# A minibinder interface with 3-hydroxylacyl-ACP dehydratase

The starting design is an 83-residue minibinder against 3-hydroxylacyl-ACP dehydratase from Gammaproteobacteria. All structures and binding effects described here are computed, and none has been measured.

Target sequence: MLKDREALCALIPHAGDMCLIERVAEWDDKRIRCLSNTHLDPRHPLRRAGRLHAVHGIEYAAQAAALHGALLTGHRRNTPAATPGRLVAVRDVVFSAVRLDELAQTLVIEAERLIASGEGVIYRFSVGAGGRELLHGRLSVLGGSPPA

Starting binder sequence: MLQPAELLDVLLAAAPQGMRRGEDEGELFEAIVAYFRIFPREELEEAERALERKRERARRRGMSPDEERAFRLVRRALREAMQ

Modelled complex:
Amino acid sequence: MLKDREALCALIPHAGDMCLIERVAEWDDKRIRCLSNTHLDPRHPLRRAGRLHAVHGIEYAAQAAALHGALLTGHRRNTPAATPGRLVAVRDVVFSAVRLDELAQTLVIEAERLIASGEGVIYRFSVGAGGRELLHGRLSVLGGSPPA
Amino acid sequence: MLQPAELLDVLLAAAPQGMRRGEDEGELFEAIVAYFRIFPREELEEAERALERKRERARRRGMSPDEERAFRLVRRALREAMQ
Repeated sequence: MLKDREALCALIPHAGDMCLIERVAEWDDKRIRCLSNTHLDPRHPLRRAGRLHAVHGIEYAAQAAALHGALLTGHRRNTPAATPGRLVAVRDVVFSAVRLDELAQTLVIEAERLIASGEGVIYRFSVGAGGRELLHGRLSVLGGSPPA
Repeated sequence: MLQPAELLDVLLAAAPQGMRRGEDEGELFEAIVAYFRIFPREELEEAERALERKRERARRRGMSPDEERAFRLVRRALREAMQ
């Protein structure tokens, strides 16, 4: 069960302070919604001079997409010893905020699989807080599903 | 997880957006350095080579002053992170 952070972090390649997702609020075979308050932690590994720039919201989104892929793999019947999916591109990112550390509300990270194309999967993502969008964009993940 | 080479397109796009909004370029520089420093040197060296390839392609197509500033900012941040 993925109720604690340690179990979540074991599913993605970053551990310790760089595991930014604290909880999965919900997910299905097309999308995932994650929650985090790590942007409020003064010890956040990406803070500089007490500030956490909004560009780092992309790492939150990347981890949410990686977690979604891991959950899908674990939920299906046994797959062959498949190569883990890896992020290969980030596109169309639009920022509506400059800093994450000034937002008291919990970060909501959403990622939705749009289509599988060849060897990859495209996710649309958003990061928000308090009902306000902070950034959105697209992620491409390679691997995880072998080609036909 | 993002690799430094995979971040390049995002960082090159983000810098012009921030500068147009009046964002402090030094603050953005420090944030990019912080990001690069989580990766091993070998990956940063690969990203530097990838950045140079992207810069050369952009020069052939014609670069705006904003694009040129973005390339300089990201290159400086990579070099800073490798020190």

The binder sits on the target through its N-terminal loop and first two helices. Residues belong to the binder unless marked as the target's. L2, V10 and A14 cover a hydrophobic surface formed by target I58, A62, L87, V90 and F95, while E6 and D9 pair with target R86 and R91. Between the helices, E23 hydrogen-bonds to target H53. Along helix 2, E27 pairs with target R51, the A31 backbone hydrogen-bonds to target H56, and Y35 hydrogen-bonds to target E59.

Each design is made from, and compared with, the best one so far, called the baseline. Mutations carry forward only when a design becomes the new baseline.

## The loops and adjoining helices

L2D, in the N-terminal loop, and I38A, in helix 2, together decrease predicted affinity sharply. Originally L2 rests against target I58, A62 and L87, and I38 against target M18 and L46. The variant cannot be placed reliably, so its contacts are unknown. A carboxylate facing one nonpolar patch and a shortened side chain at the other could each be costly.

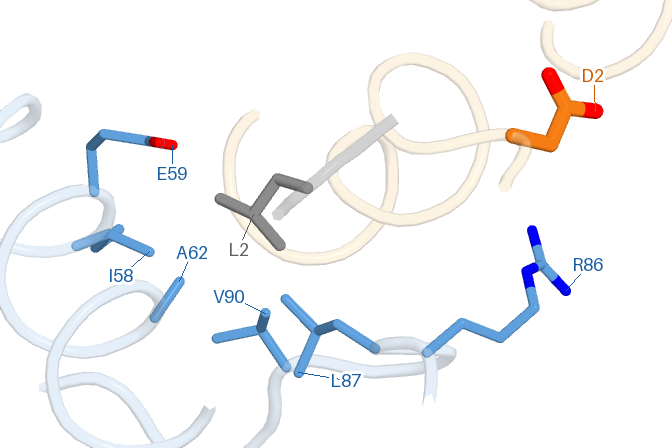
L2D, with the variant overlaid on the earlier pose, shows the old side chain in gray, the new one in orange and target I58, E59, A62, R86, L87 and V90 in blue. These views use one predicted model apiece and draw its polar contacts as dashes; the discussion ignores those that don't recur across predictions.

Q3F with E30D leaves predicted affinity essentially unchanged. In the N-terminal loop, Q3 has no persistent partner, and phenylalanine only grazes target R86. In helix 2, the shorter aspartate gives up most of E30's packing against target R48, although it keeps a charge suited to that arginine.

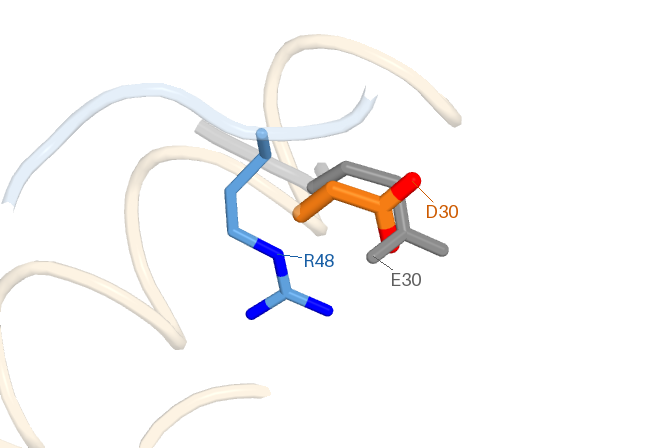
E30D is shown beside target R48.

The design carrying E23Q comes out behind in the prediction. E23 hydrogen-bonds to target H53 and lies against target V98, whereas the variant's placement is too uncertain to assign contacts. Since glutamine is similar in size, the altered charge or hydrogen bonding may be unfavorable in this baseline, though that does not establish a general need for glutamate.

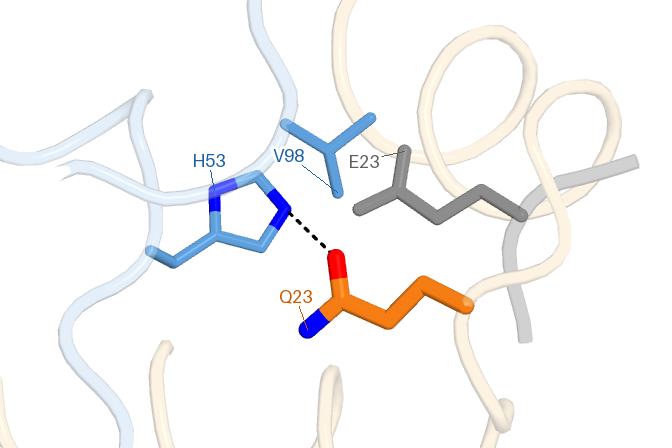
E23Q is shown with target H53 and V98.

With A5I, in helix 1, predicted affinity increases greatly, and this design becomes the baseline. Neither side chain makes lasting contact with the target. Nearby, E6 trades its salt bridge with target R86 for packing and a backbone hydrogen bond at target L87, which V10 now also touches. Q17 loses its bond to target V93. Isoleucine may change how the helix seats, but no direct contact explains the gain.

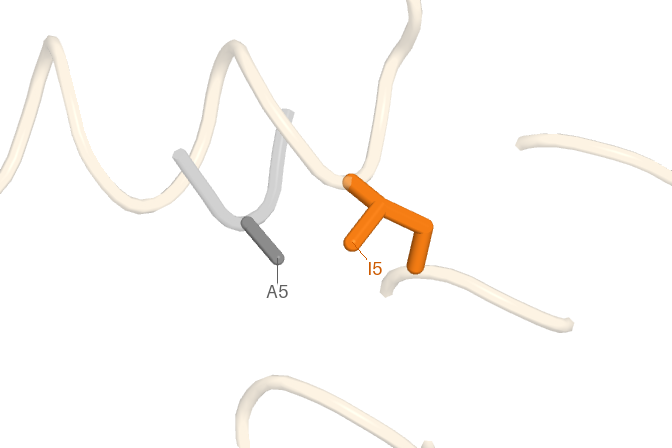
A5I is shown with no target residue near enough to draw.

Combining Y35M and R37E in helix 2 gives a design expected to be a much weaker binder. Methionine keeps the tyrosine's contacts with target L46 and H56 but loses both packing and hydrogen bonding to target E59. E37 replaces a like-charge approach to target R48 with a salt bridge, which looks favorable in isolation. M1 and L2 also lose contacts with target E59, so disengagement there is a plausible cause, although the two mutations cannot be separated.

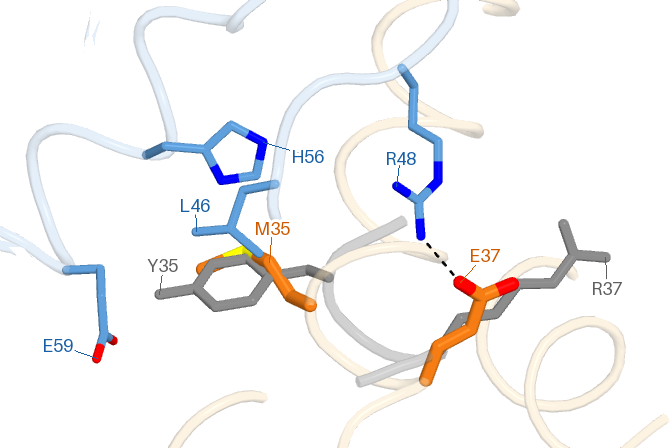
Y35M and R37E are shown with target L46, R48, H56 and E59.

## Helix 1 and the target strands

E6D comes out level with the baseline in the prediction. Glutamate contacts target L87 and hydrogen-bonds to its backbone, while the shorter aspartate pairs with target R86 and rests on target V88. The two arrangements appear to be of similar value.

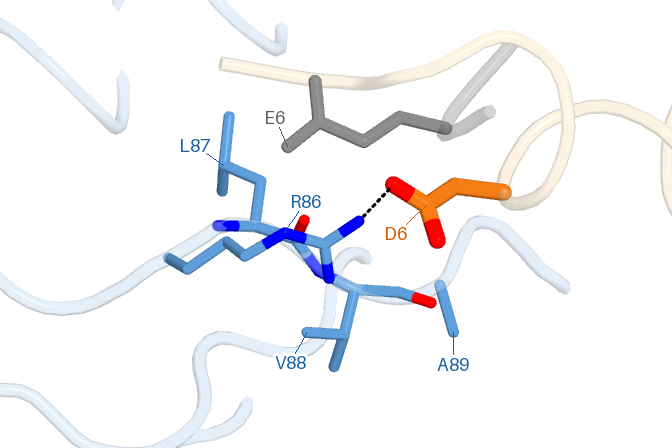
E6D is shown alongside target R86, L87, V88 and A89.

A13E with G18F comes out ahead in the prediction, and both join A5I in the baseline. G18 hardly reaches target F95, whereas phenylalanine lies against both target H53 and F95. Position 13 exchanges packing on target V90 for light contact along target V90 to V93, and Q17 gains hydrogen bonds to the backbone of target V93 and F95. Filling the space beside two target rings is a reasonable explanation, but neither mutation is tested alone.

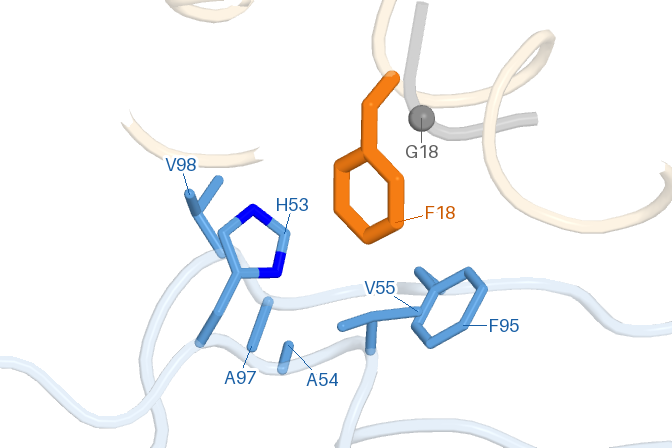
G18F is shown among target H53, A54, V55, F95, A97 and V98.

## Helix 2 and the surface around target E59

Predicted affinity decreases when E27K is combined with Y35M. Lysine turns the salt bridge with target R51 into a meeting of positive charges. Methionine settles against target H53, V55 and H56, leaving the tyrosine's partners, target L46 and E59. Either change could contribute, although both designs containing Y35M lose this position's contact with target E59.

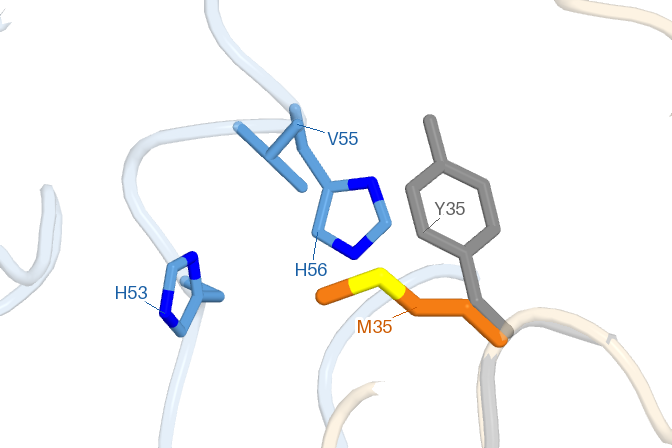
Y35M is shown with target H53, V55 and H56, with the earlier binder overlaid on the new pose.

A34I has no appreciable effect on predicted affinity. Alanine at this helix 2 position already touches target L46, and isoleucine does the same. The larger side chain is accommodated but finds no additional partner.

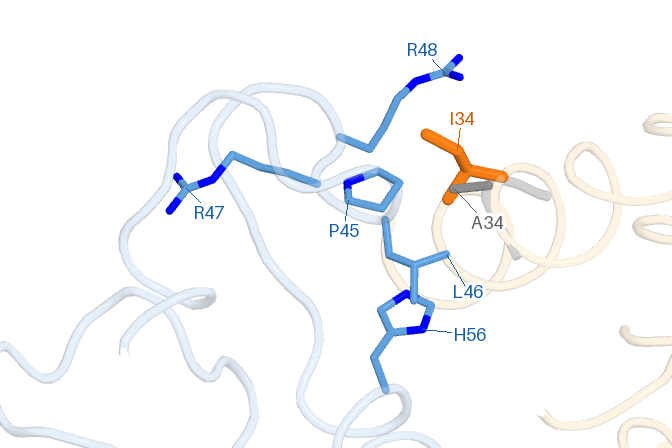
A34I is shown near target P45, L46, R47, R48 and H56.

The design with L2H and Y35H is expected to bind about as well as the baseline. Position 2 leaves target E59, A62 and L87 for target P13, while M1 takes over contacts with target E59 and L87. H35 lacks the tyrosine's hydrogen bond but still lies against target L46, H56 and E59. This suggests that a ring covering the patch matters more than the hydroxyl itself.

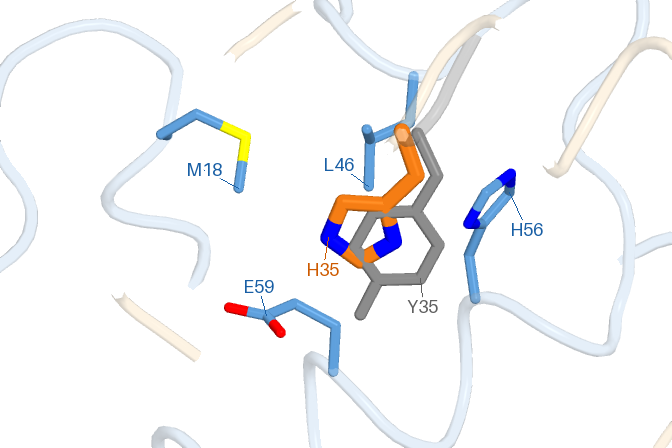
Y35H is shown with target M18, L46, H56 and E59.

## The patch around target H53 and F95

Together, F18I and L28A make little difference to predicted affinity. Isoleucine preserves the contacts of F18 with target H53 and F95 and adds target V55. In helix 2, alanine loses the leucine's contact with target V55 and only brushes target H53. I18 may compensate for that loss, and position 18 apparently need not be aromatic.

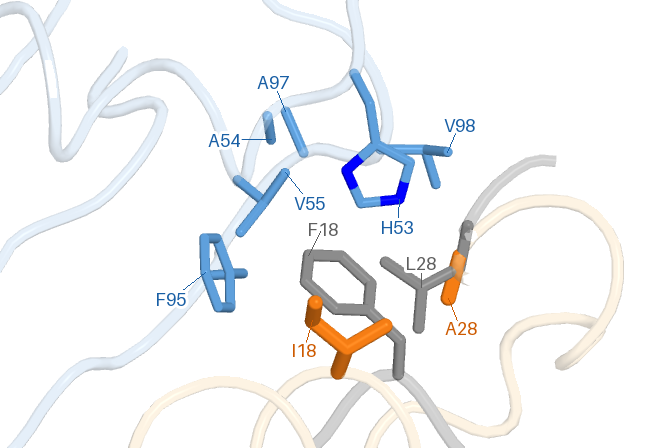
F18I and L28A are shown with target H53, A54, V55, F95, A97 and V98.

F18Y paired with E23G is comparable to the baseline by the score. Tyrosine retains the packing against target H53 and F95 and adds a hydrogen bond to that histidine. Glycine gives up the loop's contact with target V98, and Q17 loses its bonds to the target backbone. Gains and losses may cancel, and in this setting glutamate at position 23 is dispensable.

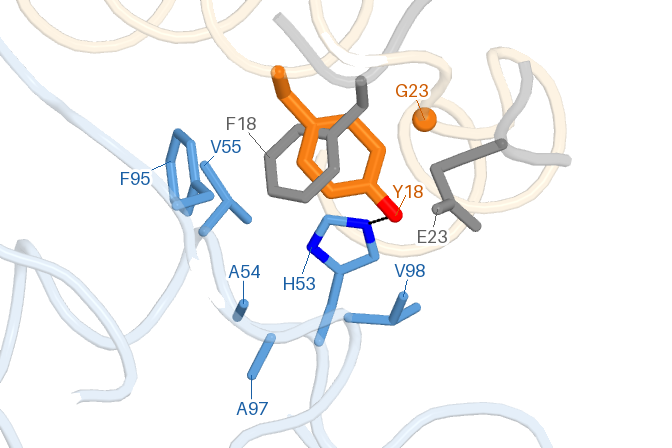
F18Y and E23G are shown beside target H53, A54, V55, F95, A97 and V98.

Predicted affinity holds steady with A14L and E27R. A14 touches only target F95, while leucine also reaches target I58, V90 and V93. Arginine stays against target R51 but replaces the salt bridge with a like-charge pairing. Broader hydrophobic packing may offset the repulsion, or both effects may simply be small.

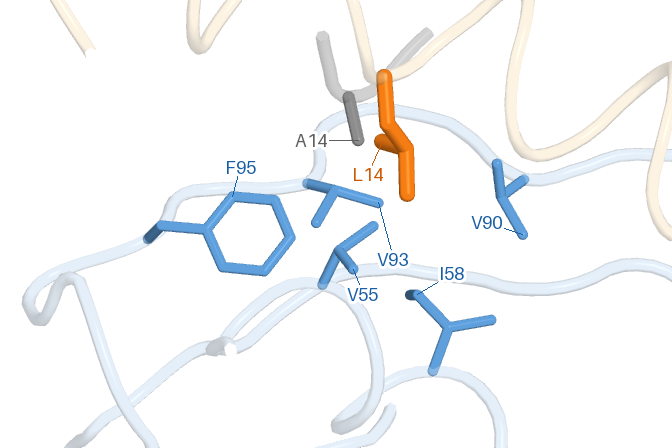
A14L is shown among target V55, I58, V90, V93 and F95.

## The binder's loops and helical faces

L2K with E23D comes out even with the baseline in the prediction. Like histidine before it, lysine moves from target E59, A62 and L87 to target P13, and M1 again picks up target E59 and L87. The N-terminus thus seems able to rearrange around some polar substitutions. The shorter D23 keeps only a marginal hold on target V98.

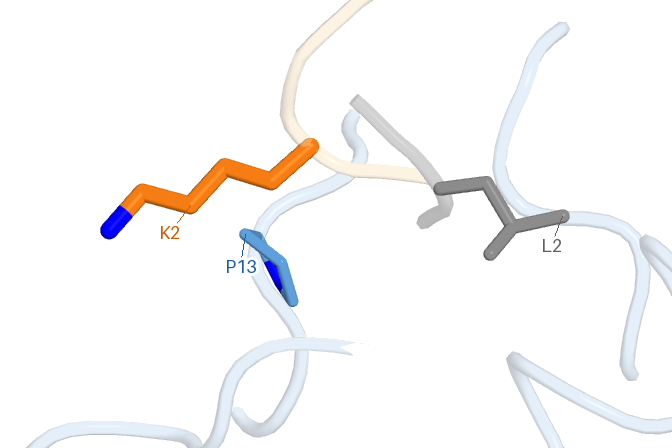
L2K is shown beside target P13, with the earlier binder overlaid on the new pose.

The combination of E30W and Y35S is inferior by the score. Tryptophan lies against target R48 but cannot form the salt bridge that E30 makes in this baseline. Serine scarcely reaches target L46 and H56 and has no contact with target E59. The result fits a preference for a ring at position 35, although the lost charge pair may also contribute.

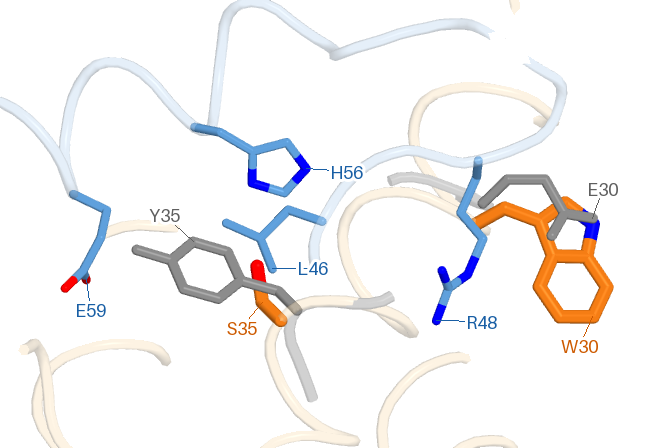
Y35S and E30W are shown with target L46, R48, H56 and E59.

M63A leaves predicted affinity about where it was. The residue sits in a loop, and neither methionine nor alanine engages the target consistently. E6 loses its packing against target L87, without an evident cost.

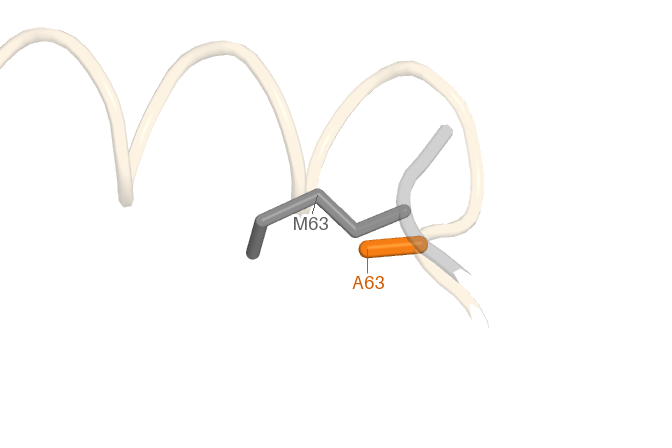
M63A is shown with no target residue close enough to include.

The design with Q3R and V10G is expected to be a stronger binder and becomes the baseline. V10 rests on target I58 and V90, whereas glycine forms a hydrogen bond between its own backbone and that of target V90. Position 3 leaves target H14 and approaches the like-charged target R86, which offers no obvious benefit. L2 gains contact with target V90 and E6 with target V88, while E30 loses target R48 and Y35 loses target H56. A smaller residue at position 10 may let helix 1 approach the strand more closely, but its contribution is not isolated.

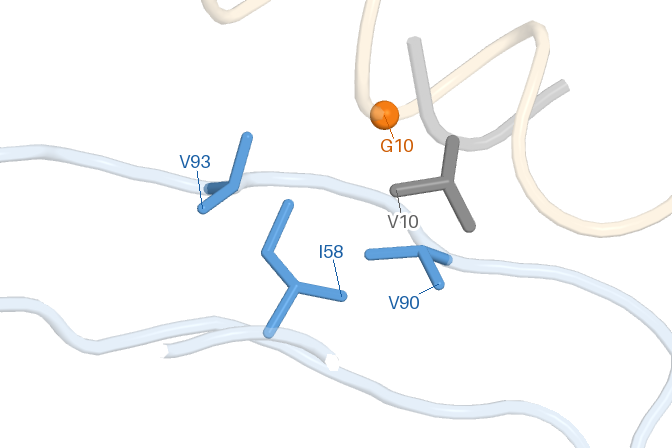
V10G is shown with target I58, V90 and V93.

L28E produces no clear change in predicted affinity. Leucine at this helix 2 position contacts target H53 and V55, and glutamate keeps only the histidine. The backbone bond between G10 and target V90 also disappears, suggesting that this bond alone does not account for the preceding gain.

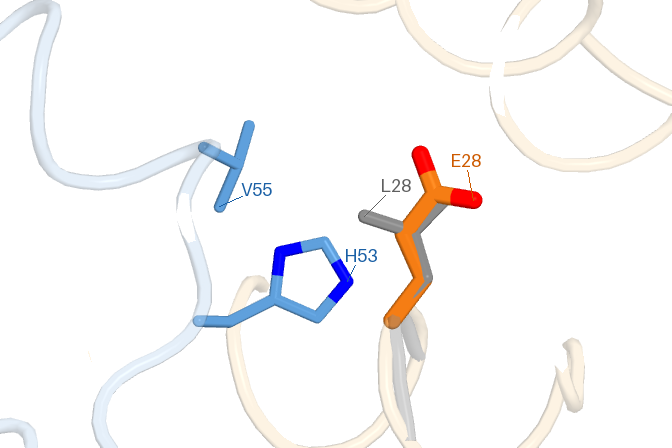
L28E is shown beside target H53 and V55.

With G10A, the design is expected to bind much as the baseline does, and glycine is retained. Alanine preserves the backbone hydrogen bond to target V90 and adds packing against the same residue. A methyl group appears small enough to permit the close approach.

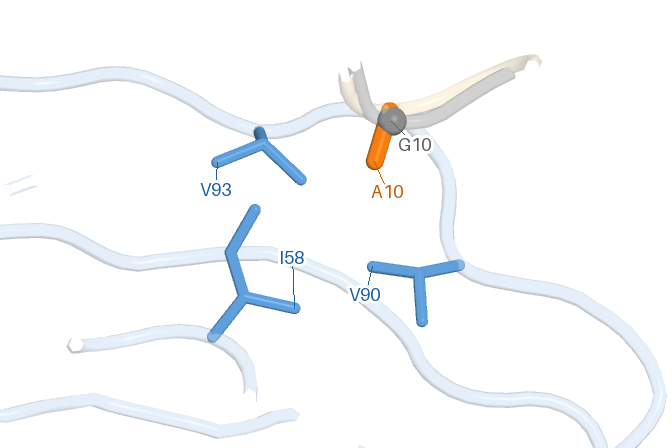
G10A is shown near target I58, V90 and V93.

## The interface as a whole

The best design overall carries Q3R, A5I, V10G, A13E and G18F. It comes out far ahead of the starting design in the prediction, and its interface is modelled with confidence.

Final binder sequence: MLRPIELLDGLLEAAPQFMRRGEDEGELFEAIVAYFRIFPREELEEAERALERKRERARRRGMSPDEERAFRLVRRALREAMQ

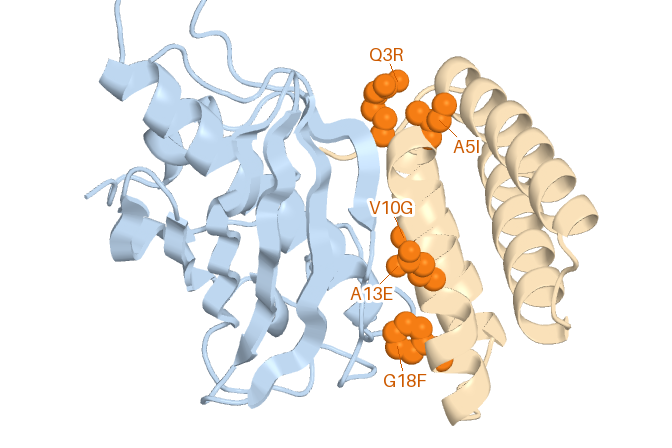
The final complex is shown with the target in pale blue, the binder in pale orange and side chains that differ from the start as orange spheres.

The predictions favor a helix lying close along the target from L87 to F95. Glycine or alanine suits position 10, D9 pairs with target R91, and the polar side chains of E13, Q17 and R21 hydrogen-bond to the target backbone. A sizeable, largely hydrophobic residue at position 18 covers target H53 and F95, with phenylalanine, isoleucine and tyrosine all accommodated. Isoleucine is favored over alanine at position 5, the only gain traced to a single mutation, apparently through an indirect effect.

On helix 2, the predictions favor a tyrosine or histidine ring at position 35 that reaches target L46 and E59. E27 complements target R51, though arginine there is tolerated alongside A14L. M1, L2 and I38 supply nonpolar packing, while positions 6, 28, 34 and 63 accept the substitutions tried without predicted benefit.

The changes to avoid, by these predictions, are methionine or serine at position 35 and the pairing of L2D with I38A, with the caveat that all come from double mutations. E23Q is also disfavored in the starting design, although later designs tolerate glycine or aspartate there. An added salt bridge or extra hydrophobic contact does not by itself ensure higher predicted affinity, which appears to depend on how both helices and the N-terminal loop sit together.